Student: The target is the N-terminal domain of the co-chaperone DjlA from Bacteroidota.
Target sequence: MGLFNFGGAKPEIKDEKEAFLAIIYSAIAADGVVEPEEMNALVVTLANRRVFRGLDINDTFKRINKIHKESGSVLGIIEAAAPKVTDGYKETVFATAVDFLLSDGNVAGAEEKMLYDLKAALNISDSVAKNIVDVIVIKNK
Starting nanobody, numbered sequentially along its chain: EVQLVESGGGVVQPGGSLRLSCVASRIDDDGFFFAWYRQTPGNQRDWLATIYSTGTTRYADSVKGRFTVSRDNAKNTVYLQMNSLRPEDTALYYCRDLFHNYWGQGTLVTVSS

A model of the two together, with the target as the first chain:
């Protein structure tokens, strides 16, 4: 009985780098489905980042996109990814995701819900979250 | 505990103006990112406008050019100036603190002759 694992597909966030990508994906997907063109652009944008060297970004996003489609929301992705982010890295992940969220052409207030969900899931303090958002809003003028 | 109290709603003619206020009751928190929403019966709350602590604003396309959000940090108050009001603007209007999932009870705006 315990010798066989007939488990089904259980897409997981494997480590901190995948969690980081999953949270970036979620910020881009805040207003709905990510189209193939958007996903390809995101892969190109991230390909030169040092933190993602040695990671197949395209493969990782395909798996995350599958999770998104199966769950129907990005909140589940954020909640699965956030525990894989170490305390020393959570502010970097939050800041990077917020930068994508606020520089993207998202509309209809999806950004506000995503800001709350990211802050809560990553356990970012009010003061740190405020400072990060302030800097990004200033930068993106 | 955070409380958000909206006020300034009322009955106004089409083409008229109203200014809504939202007072945040906080002692120990700088909760500075506020948004305005509205809701008609049987529908979800619709986002209208956001004001960040930097003073930067964003607007839904449906209200852009007619509504202006502003803030008075000394009074811990956010305002929504609504101009050129239309019957479809009739709704219950709420403010929200973006970093804490708090909603006020809302203030009713009725646009009718």
């Amino acid at each position: 009985m315990g010798l066989f694992n007939f488990g089904g597909a259980k897409p997981e966030i494997k480590d901190e780098k995948e969690a980081f990508l999953a949270i970036i994906y979620s910020a881009i997907a805040a207003d709905g489905v990510v189209e193939p063109e958007e996903m390809n652009a995101l892969v190109v944008t991230l390909a030169n980042r040092r933190v993602f060297r040695g990671l197949d970004i395209n493969d990782t996003f395909k798996r995350i996109n599958k999770i998104h489609k199966e769950s129907g929301s990005v909140l589940g992705i954020i909640e699965a990814a956030a525990p894989k982010v170490t305390d020393g890295y959570k502010e970097t992940v939050f800041a990077t995701a917020v930068d994508f969220l606020l520089s993207d052409g998202n509309v209809a207030g999806a950004e506000e819900k995503m800001l709350y969900d990211l802050k809560a899931a990553l356990n970012i303090s009010d003061s740190v979250a405020k400072n990060i958002v302030d800097v990004i809003v200033i930068k993106n003028k | 505990e955070v409380q958000l109290v909206e006020s300034g709603g009322g009955v106004v003619q089409p083409g008229g103006s109203l200014r809504l206020s939202c007072v945040a009751s906080r002692i120990d928190d700088d909760g500075f990112f506020f948004a305005w929403y509205r809701q008609t019966p049987g529908n979800q709350r619709d986002w209208l406008a956001t004001i960040y602590s930097t003073g930067t604003t964003r607007y839904a396309d449906s209200v852009k050019g007619r509504f202006t959000v502003s803030r008075d940090n000394a009074k811990n108050t956010v305002y929504l100036q609504m101009n050129s009001l239309r019957p479809e603007d009739t709704a219950l209007y709420y403010c929200r603190d973006l970093f804490h999932n708090y909603w006020g009870q809302g203030t009713l705006v009725t646009v009718s002759s």
Structures and binding outcomes here are all computed inferences; none of them is a measurement.
The starting nanobody is the first running best. Take the mutant with Y to M at position 52 and L to I at position 98. How does its affinity for the target compare?

Tutor: It is predicted to fall far short of the running best, so neither swap is kept. Y52, in the second binding loop (CDR2), rests against the target's V133 and V137. L98, in the third loop (CDR3), sits against the target's E112. With M52 and I98, the model can't place the nanobody on the target with any certainty. One inference is that position 52 misses its aromatic ring, but the two swaps come together, so the blame can't be divided.

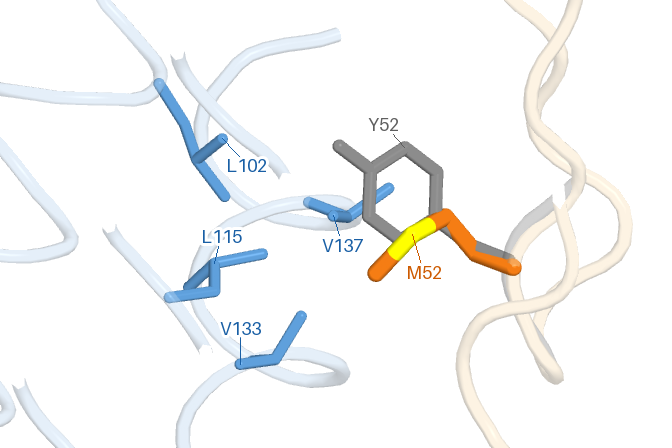
Y52M, with the old side chain in gray, the new one in orange and the target's L102, L115, V133 and V137 in blue, laid onto the earlier design's pose. Here and below, any dashes link polar atoms that lie close in one sampled model; some don't hold up in repeat predictions, and the text doesn't count them.

Student: Now F to Q at position 32 with F to W at position 33, both in CDR1. Which way does affinity shift?

Tutor: Downward; affinity likely drops, and by a lot. The running best stays as it is. F32 sits against the target's K130, and F33 against K130 and V133. The mutant gets no trustworthy placement, so there are no new contacts to read. Q32 is polar and has no ring, which may cost the contact with K130. What W33 contributes can't be told apart from that.

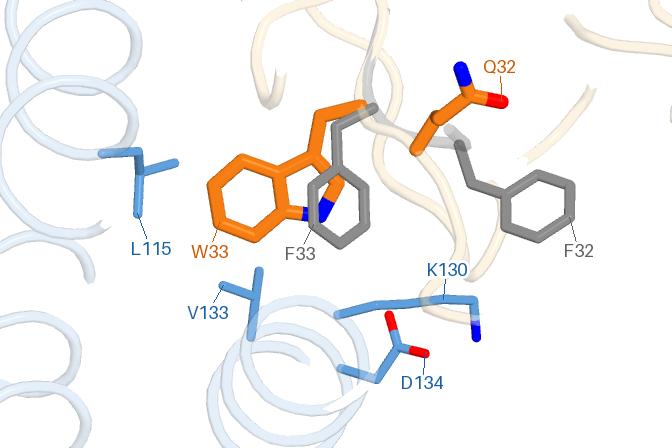
F33W and F32Q, laid onto the earlier design's pose, with the target's L115, K130, V133 and D134.

Student: Next, T to L at position 56 in CDR2 and N to D at position 101 in CDR3. Stronger or weaker?

Tutor: Weaker, by a wide predicted margin, and both swaps are dropped. T56 lies against the target's V137, and N101 against the target's Y116. Once more the modelled complex is too uncertain to show what L56 and D101 do. A greasy leucine near V137 sounds reasonable on paper, so nothing in the contacts explains this loss.

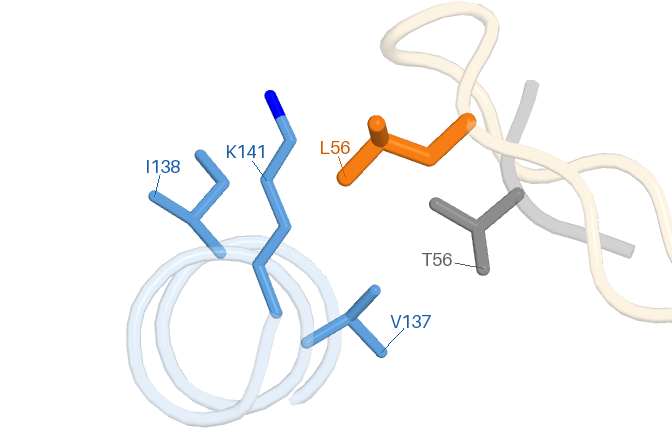
T56L, with the target's V137, I138 and K141.

Student: Try Y to V at position 52 together with L to I at position 98. How does this mutant compare with the running best?

Tutor: It is expected to fall far short, and the running best is unchanged. Y52 still starts out against the target's V133 and V137, and L98 against E112. The model finds no reliable placement for V52 and I98. Valine is greasy like its target neighbours but much smaller than tyrosine, so it may fill the space poorly. I98 is present too, so that remains a guess.

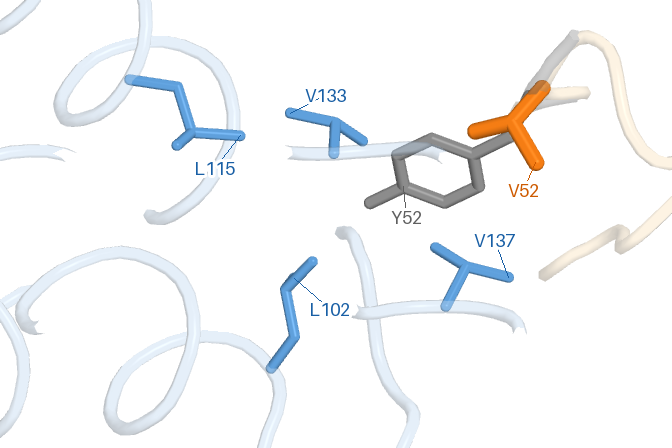
Y52V, with the target's L102, L115, V133 and V137.

Student: What about D to N at position 29 and F to D at position 32, both in CDR1? Which direction?

Tutor: Downward; affinity likely drops sharply, and the running best stands. D29 has no lasting contact with the target, while F32 rests on K130. The mutant's placement can't be trusted. An aspartate near a lysine could attract it, yet the prediction is poor. That suggests position 32 needs an aromatic ring more than a negative charge, though N29 is changed as well.

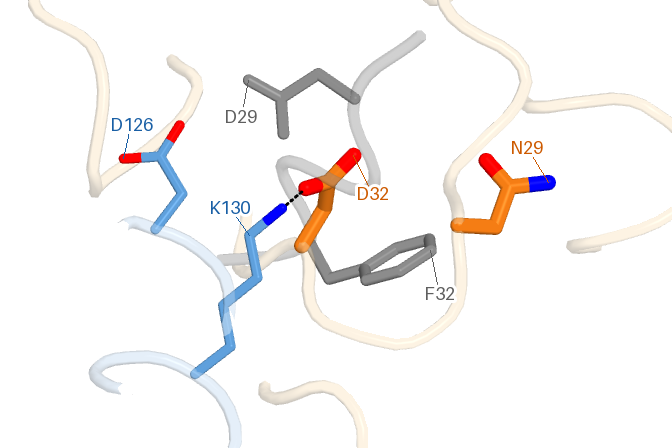
F32D and D29N, with the target's D126 and K130.

Student: Then Y to I at position 52 and R to I at position 96, which is in CDR3. Stronger or weaker?

Tutor: Weaker, and heavily so in the predictions; neither swap is carried forward. Y52 sits against the target's V133 and V137, while R96 only grazes E112, K113 and Y116. With both changed to isoleucine, the model loses its grip on where the nanobody sits. Replacing R96 removes a positive charge near the negative E112, which may hurt, but Y52 is lost at the same time.

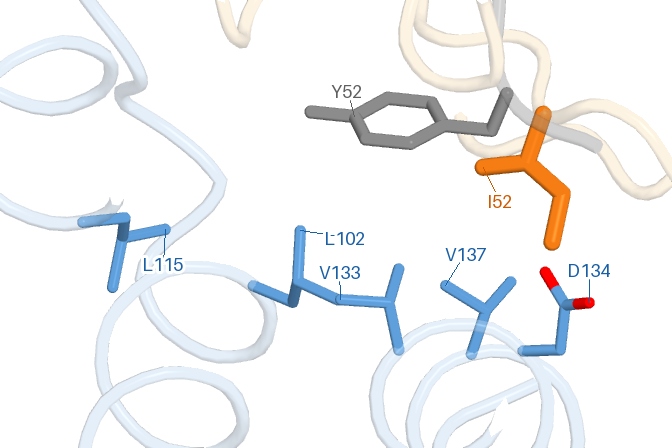
Y52I, with the target's L102, L115, V133, D134 and V137.

Student: Consider R to K at position 58 in CDR2 with F to L at position 99 in CDR3. How does it compare?

Tutor: It is predicted to outperform the running best, so K58 and L99 are both carried forward. K58 keeps the salt bridge that R58 makes with the target's E111, as expected when one positive side chain replaces another. F99 touches K119, A129, K130 and V133, whereas L99 settles against L115 and K119. That is a narrower set of contacts, so they don't explain the gain, and the two swaps aren't separated.

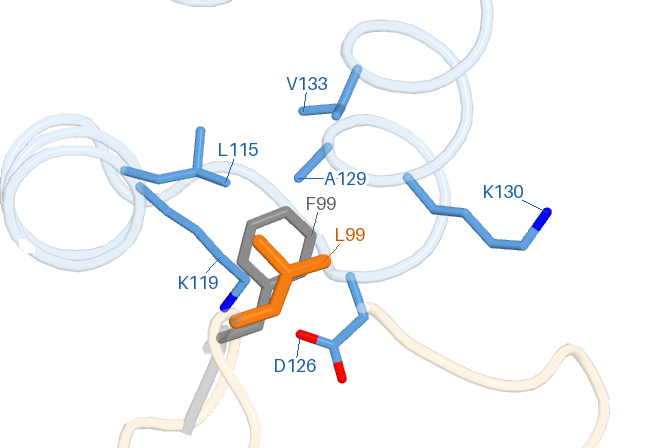
F99L, with the target's L115, K119, D126, A129, K130 and V133.

Student: On that new running best, Y to L at position 52 and L to F at position 98. Which way does affinity move?

Tutor: Downward; a large drop is likely, and the running best keeps Y52 and L98. Those residues sit against the target's V133 and V137, and against E112, respectively. The mutant has no dependable modelled placement. M, V, I and now L have all failed at position 52. All are greasy and none has a ring, so the ring itself looks important, although each came with a second swap.

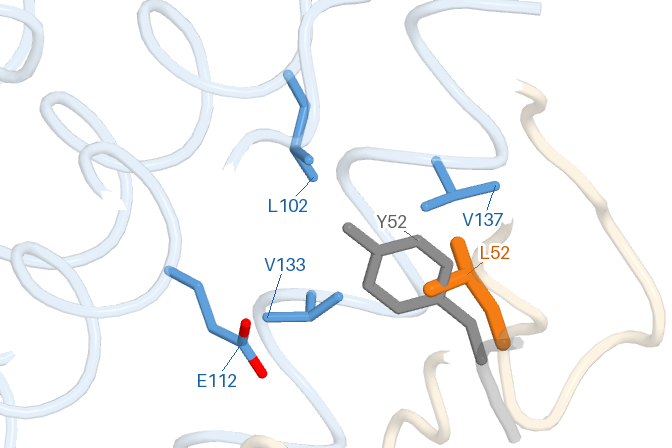
Y52L, with the target's L102, E112, V133 and V137.

Student: F to Y at position 32 and L to V at position 98. Stronger or weaker?

Tutor: Stronger, according to the predictions, and Y32 and V98 join the running best. After the previous gain, F32 has no lasting target contact; Y32 lightly touches D126. L98 sits against E112, and V98 keeps that while also reaching L115. Meanwhile L99 gives up its own contact with L115. A greasy valine beside a greasy leucine is a plausible source of the gain, but Y32 may share in it.

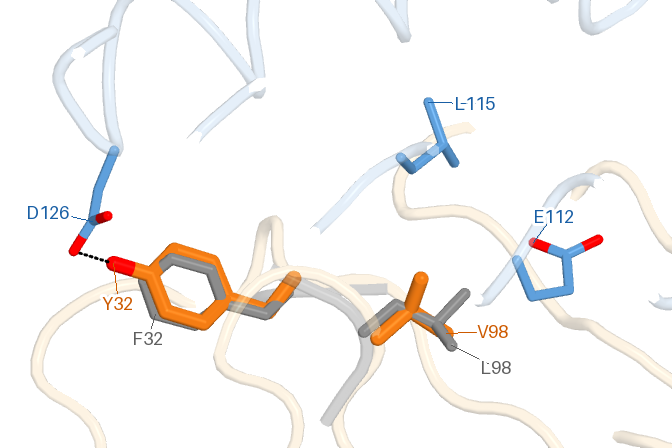
L98V and F32Y, with the target's E112, L115 and D126.

Student: Now F to T at position 33 in CDR1 and S to G at position 53 in CDR2. How does this mutant compare with the running best?

Tutor: It likely falls far short, and F33 and S53 stay. F33 rests on the target's K130 and V133, and S53 hydrogen-bonds to D134. In the mutant the nanobody is modelled in a different position on the target: T33 bonds to E79 and G53 has no lasting contact. Glycine has no side chain to hold D134, which may matter, but T33 changes at the same time.

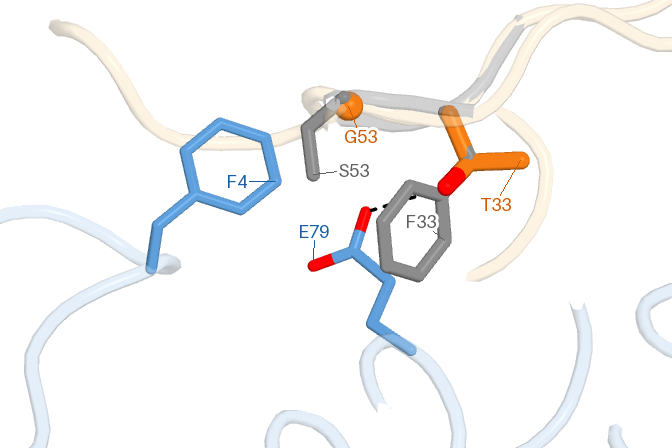
F33T and S53G, with the old binder laid onto the new pose and the target's F4 and E79.

Student: Keep S to G at position 53, but pair it with T to V at position 54. Which direction?

Tutor: Downward; affinity likely drops, though less drastically than in the last mutant. The running best is unchanged. G53 still bonds to the target's D134, but through its backbone. V54 stays against D134 and I138, just as T54 does. Elsewhere, F33 gains contact with D134, while W47, a framework residue, loses its packing against E112. The loss of W47's contact may contribute, but the pair doesn't show which swap is responsible.

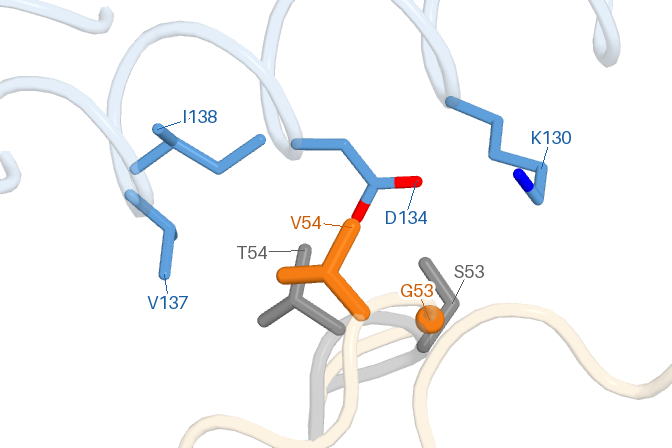
T54V and S53G, with the target's K130, D134, V137 and I138.

Student: What if K goes back to R at position 58 and L back to F at position 99? Stronger or weaker?

Tutor: Weaker, in a plain predicted loss, so K58 and L99 stay. R58 keeps the salt bridge with the target's E111. F99 holds the contacts L99 has with K119, A129 and K130, and adds V133. On contacts alone this should look no worse, so they don't explain the result. It does agree with the earlier gain: the K58 and L99 pair is favored in both comparisons.

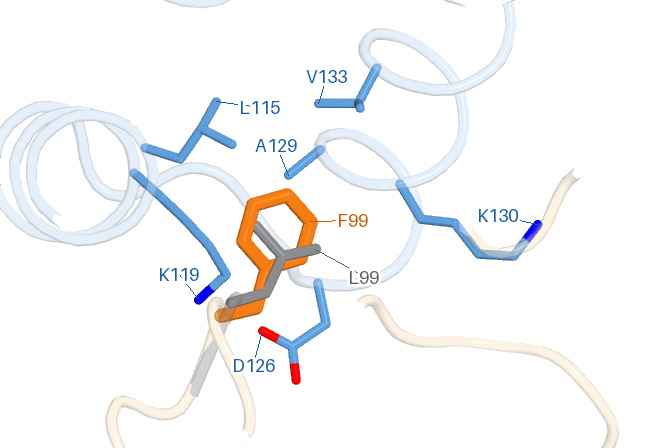
L99F, with the target's L115, K119, D126, A129, K130 and V133.

Student: F to Y at position 33 and V to D at position 98. How does it compare?

Tutor: It is predicted to fall far below the running best, and both swaps are dropped. F33 sits against the target's K130 and V133, and V98 against E112 and L115. The model gives no placement worth trusting for Y33 and D98. Aspartate would bring a negative charge towards the negative E112, so repulsion is a reasonable inference. Y33 can't be cleared, though.

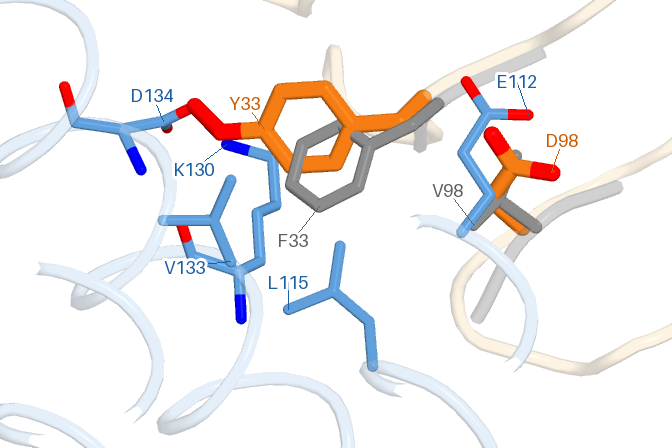
F33Y and V98D, with the target's E112, L115, K130, V133 and D134.

Student: T to V at position 54 again, this time with H to R at position 100 in CDR3. Which way?

Tutor: Upward; affinity likely rises, and V54 and R100 enter the running best. V54 keeps T54's contacts with the target's D134 and I138 and adds V137, where a greasier side chain plausibly fits better. H100 both bonds to and rests on D126; R100 keeps only the packing. Around them, the backbones of D30 and L99 gain bonds to K130 and K119. F33 trades K130 for L115, and V98 lets go of L115. The gain belongs to the pair.

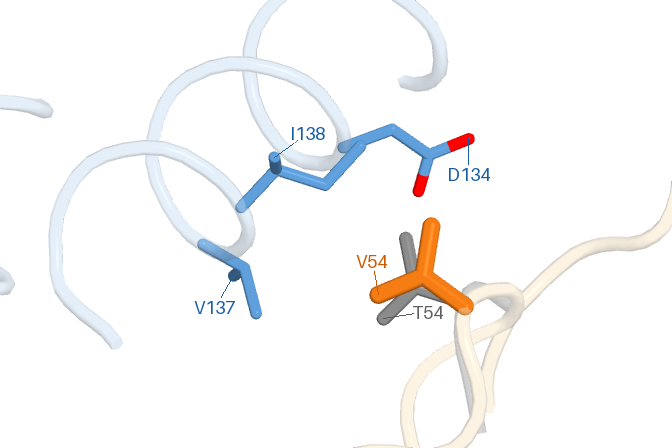
T54V, with the target's D134, V137 and I138.

Student: D to I at position 30 and F to T at position 33, both in CDR1. Stronger or weaker?

Tutor: Stronger, by prediction, so I30 and T33 are carried forward. Locally, this looks like a loss. D30's backbone bond to the target's K130 disappears, and T33 only brushes V133, where F33 sits against both L115 and V133. L99 also loses its packing on K119. In return, W47 gains a hydrogen bond to E112 and V98 regains L115. Whether that trade accounts for the gain is unclear. T33 also appeared in a mutant that did badly, beside G53, so its value may depend on its surroundings.

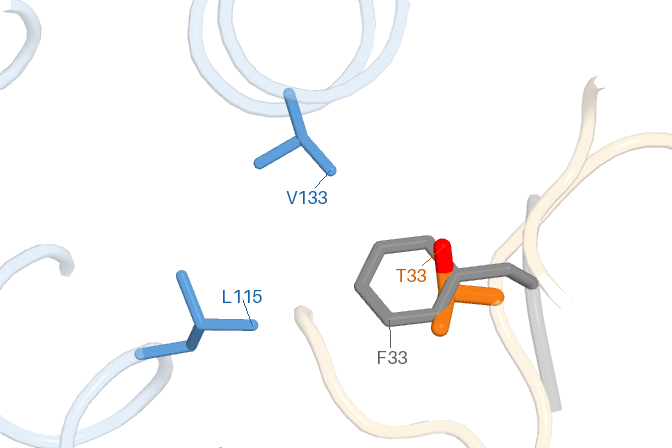
F33T, with the target's L115 and V133.

Student: S to K at position 53 and R to V at position 96. How does this one compare with the running best?

Tutor: It is expected to fall far short, and S53 and R96 remain. S53 bonds to the target's D134, and R96's side chain bonds to the backbone of E112. In the mutant, the nanobody shifts to another position on the target, with K53 against E79 and V96 touching nothing lastingly. Valine can't make the hydrogen bond that arginine does, which may help to undo the original placement, but K53 could be equally to blame.

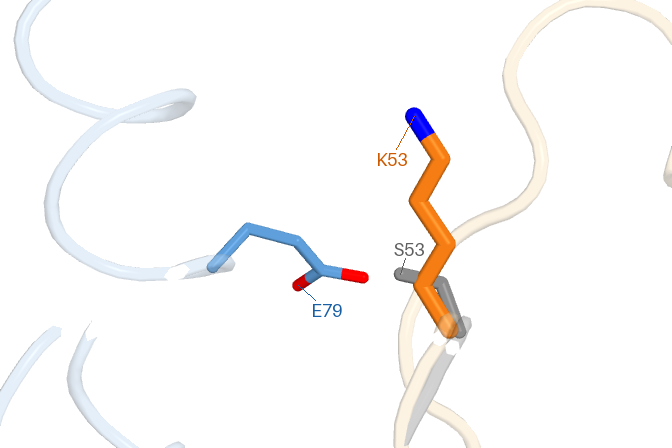
S53K, with the old binder laid onto the new pose and the target's E79.

Student: Y to K at position 32 and V to L at position 98. Which direction?

Tutor: Downward; a large drop is likely, and Y32 and V98 stay. By now Y32 rests on the target's K130, and V98 on E112 and L115. The mutant is modelled in a different position, where K32 just grazes E79 and L98 sits against A120. A lysine facing K130 would set two positive charges against each other, a plausible reason for the shift. L98 may also play a part.

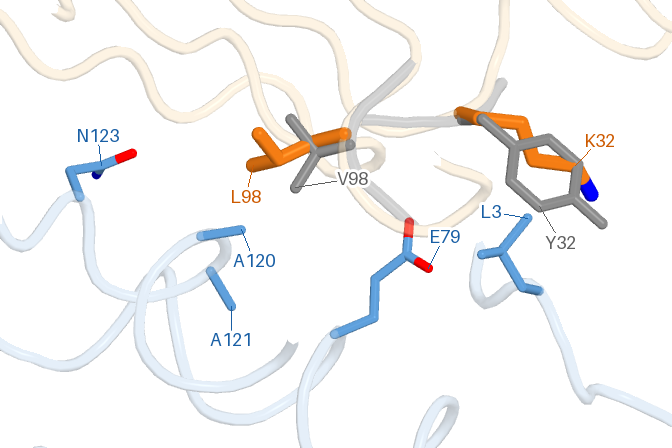
V98L and Y32K, with the old binder laid onto the new pose and the target's L3, E79, A120, A121 and N123.

Student: Where does the running best stand now, against the starting design?

Tutor: It is predicted to be far better than the start, with a confidently modelled interface. It carries I30, Y32, T33, V54, K58, V98, L99 and R100.
Final design: EVQLVESGGGVVQPGGSLRLSCVASRIDDIGYTFAWYRQTPGNQRDWLATIYSVGTTKYADSVKGRFTVSRDNAKNTVYLQMNSLRPEDTALYYCRDVLRNYWGQGTLVTVSS

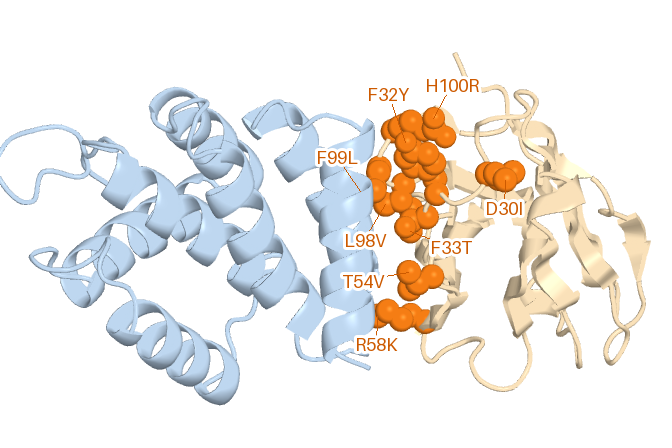
The whole final complex, with the target in pale blue, the binder in pale orange and the side chains that differ from the start as orange spheres.

Student: So what does this target want from a binder?

Tutor: The predictions favor an aromatic ring at two positions. Y52 sits against the target's V133 and V137, and M, V, I and L all fare badly there. Y32 rests on K130, where Q, D and K all go with large losses.

Beside them, the predictions favor a small polar serine at 53, bonded to D134; G and K there appear only in losing mutants. They favor a greasy valine at 54, against V137 and I138, although it gains only when paired with R100.

In CDR3, they favor arginine at 96, bonded to E112's backbone, and a compact greasy valine at 98, between E112 and L115. L99 does better than F99, always together with K58. R100 lies beside the negative D126.

W47 and T50 both bond to E112 and are never changed, so keeping them is the cautious choice. T56 and N101 are changed only once, together, with a large loss.

What to avoid is a ringless side chain at 52 or 32, a negative charge at 98 near E112, and the loss of R96. Position 33 is less settled: T33 gains beside I30 but loses beside G53, while W and Y appear only in losing pairs. Every mutant here carries two swaps, so each of these lessons is a lead to test one swap at a time.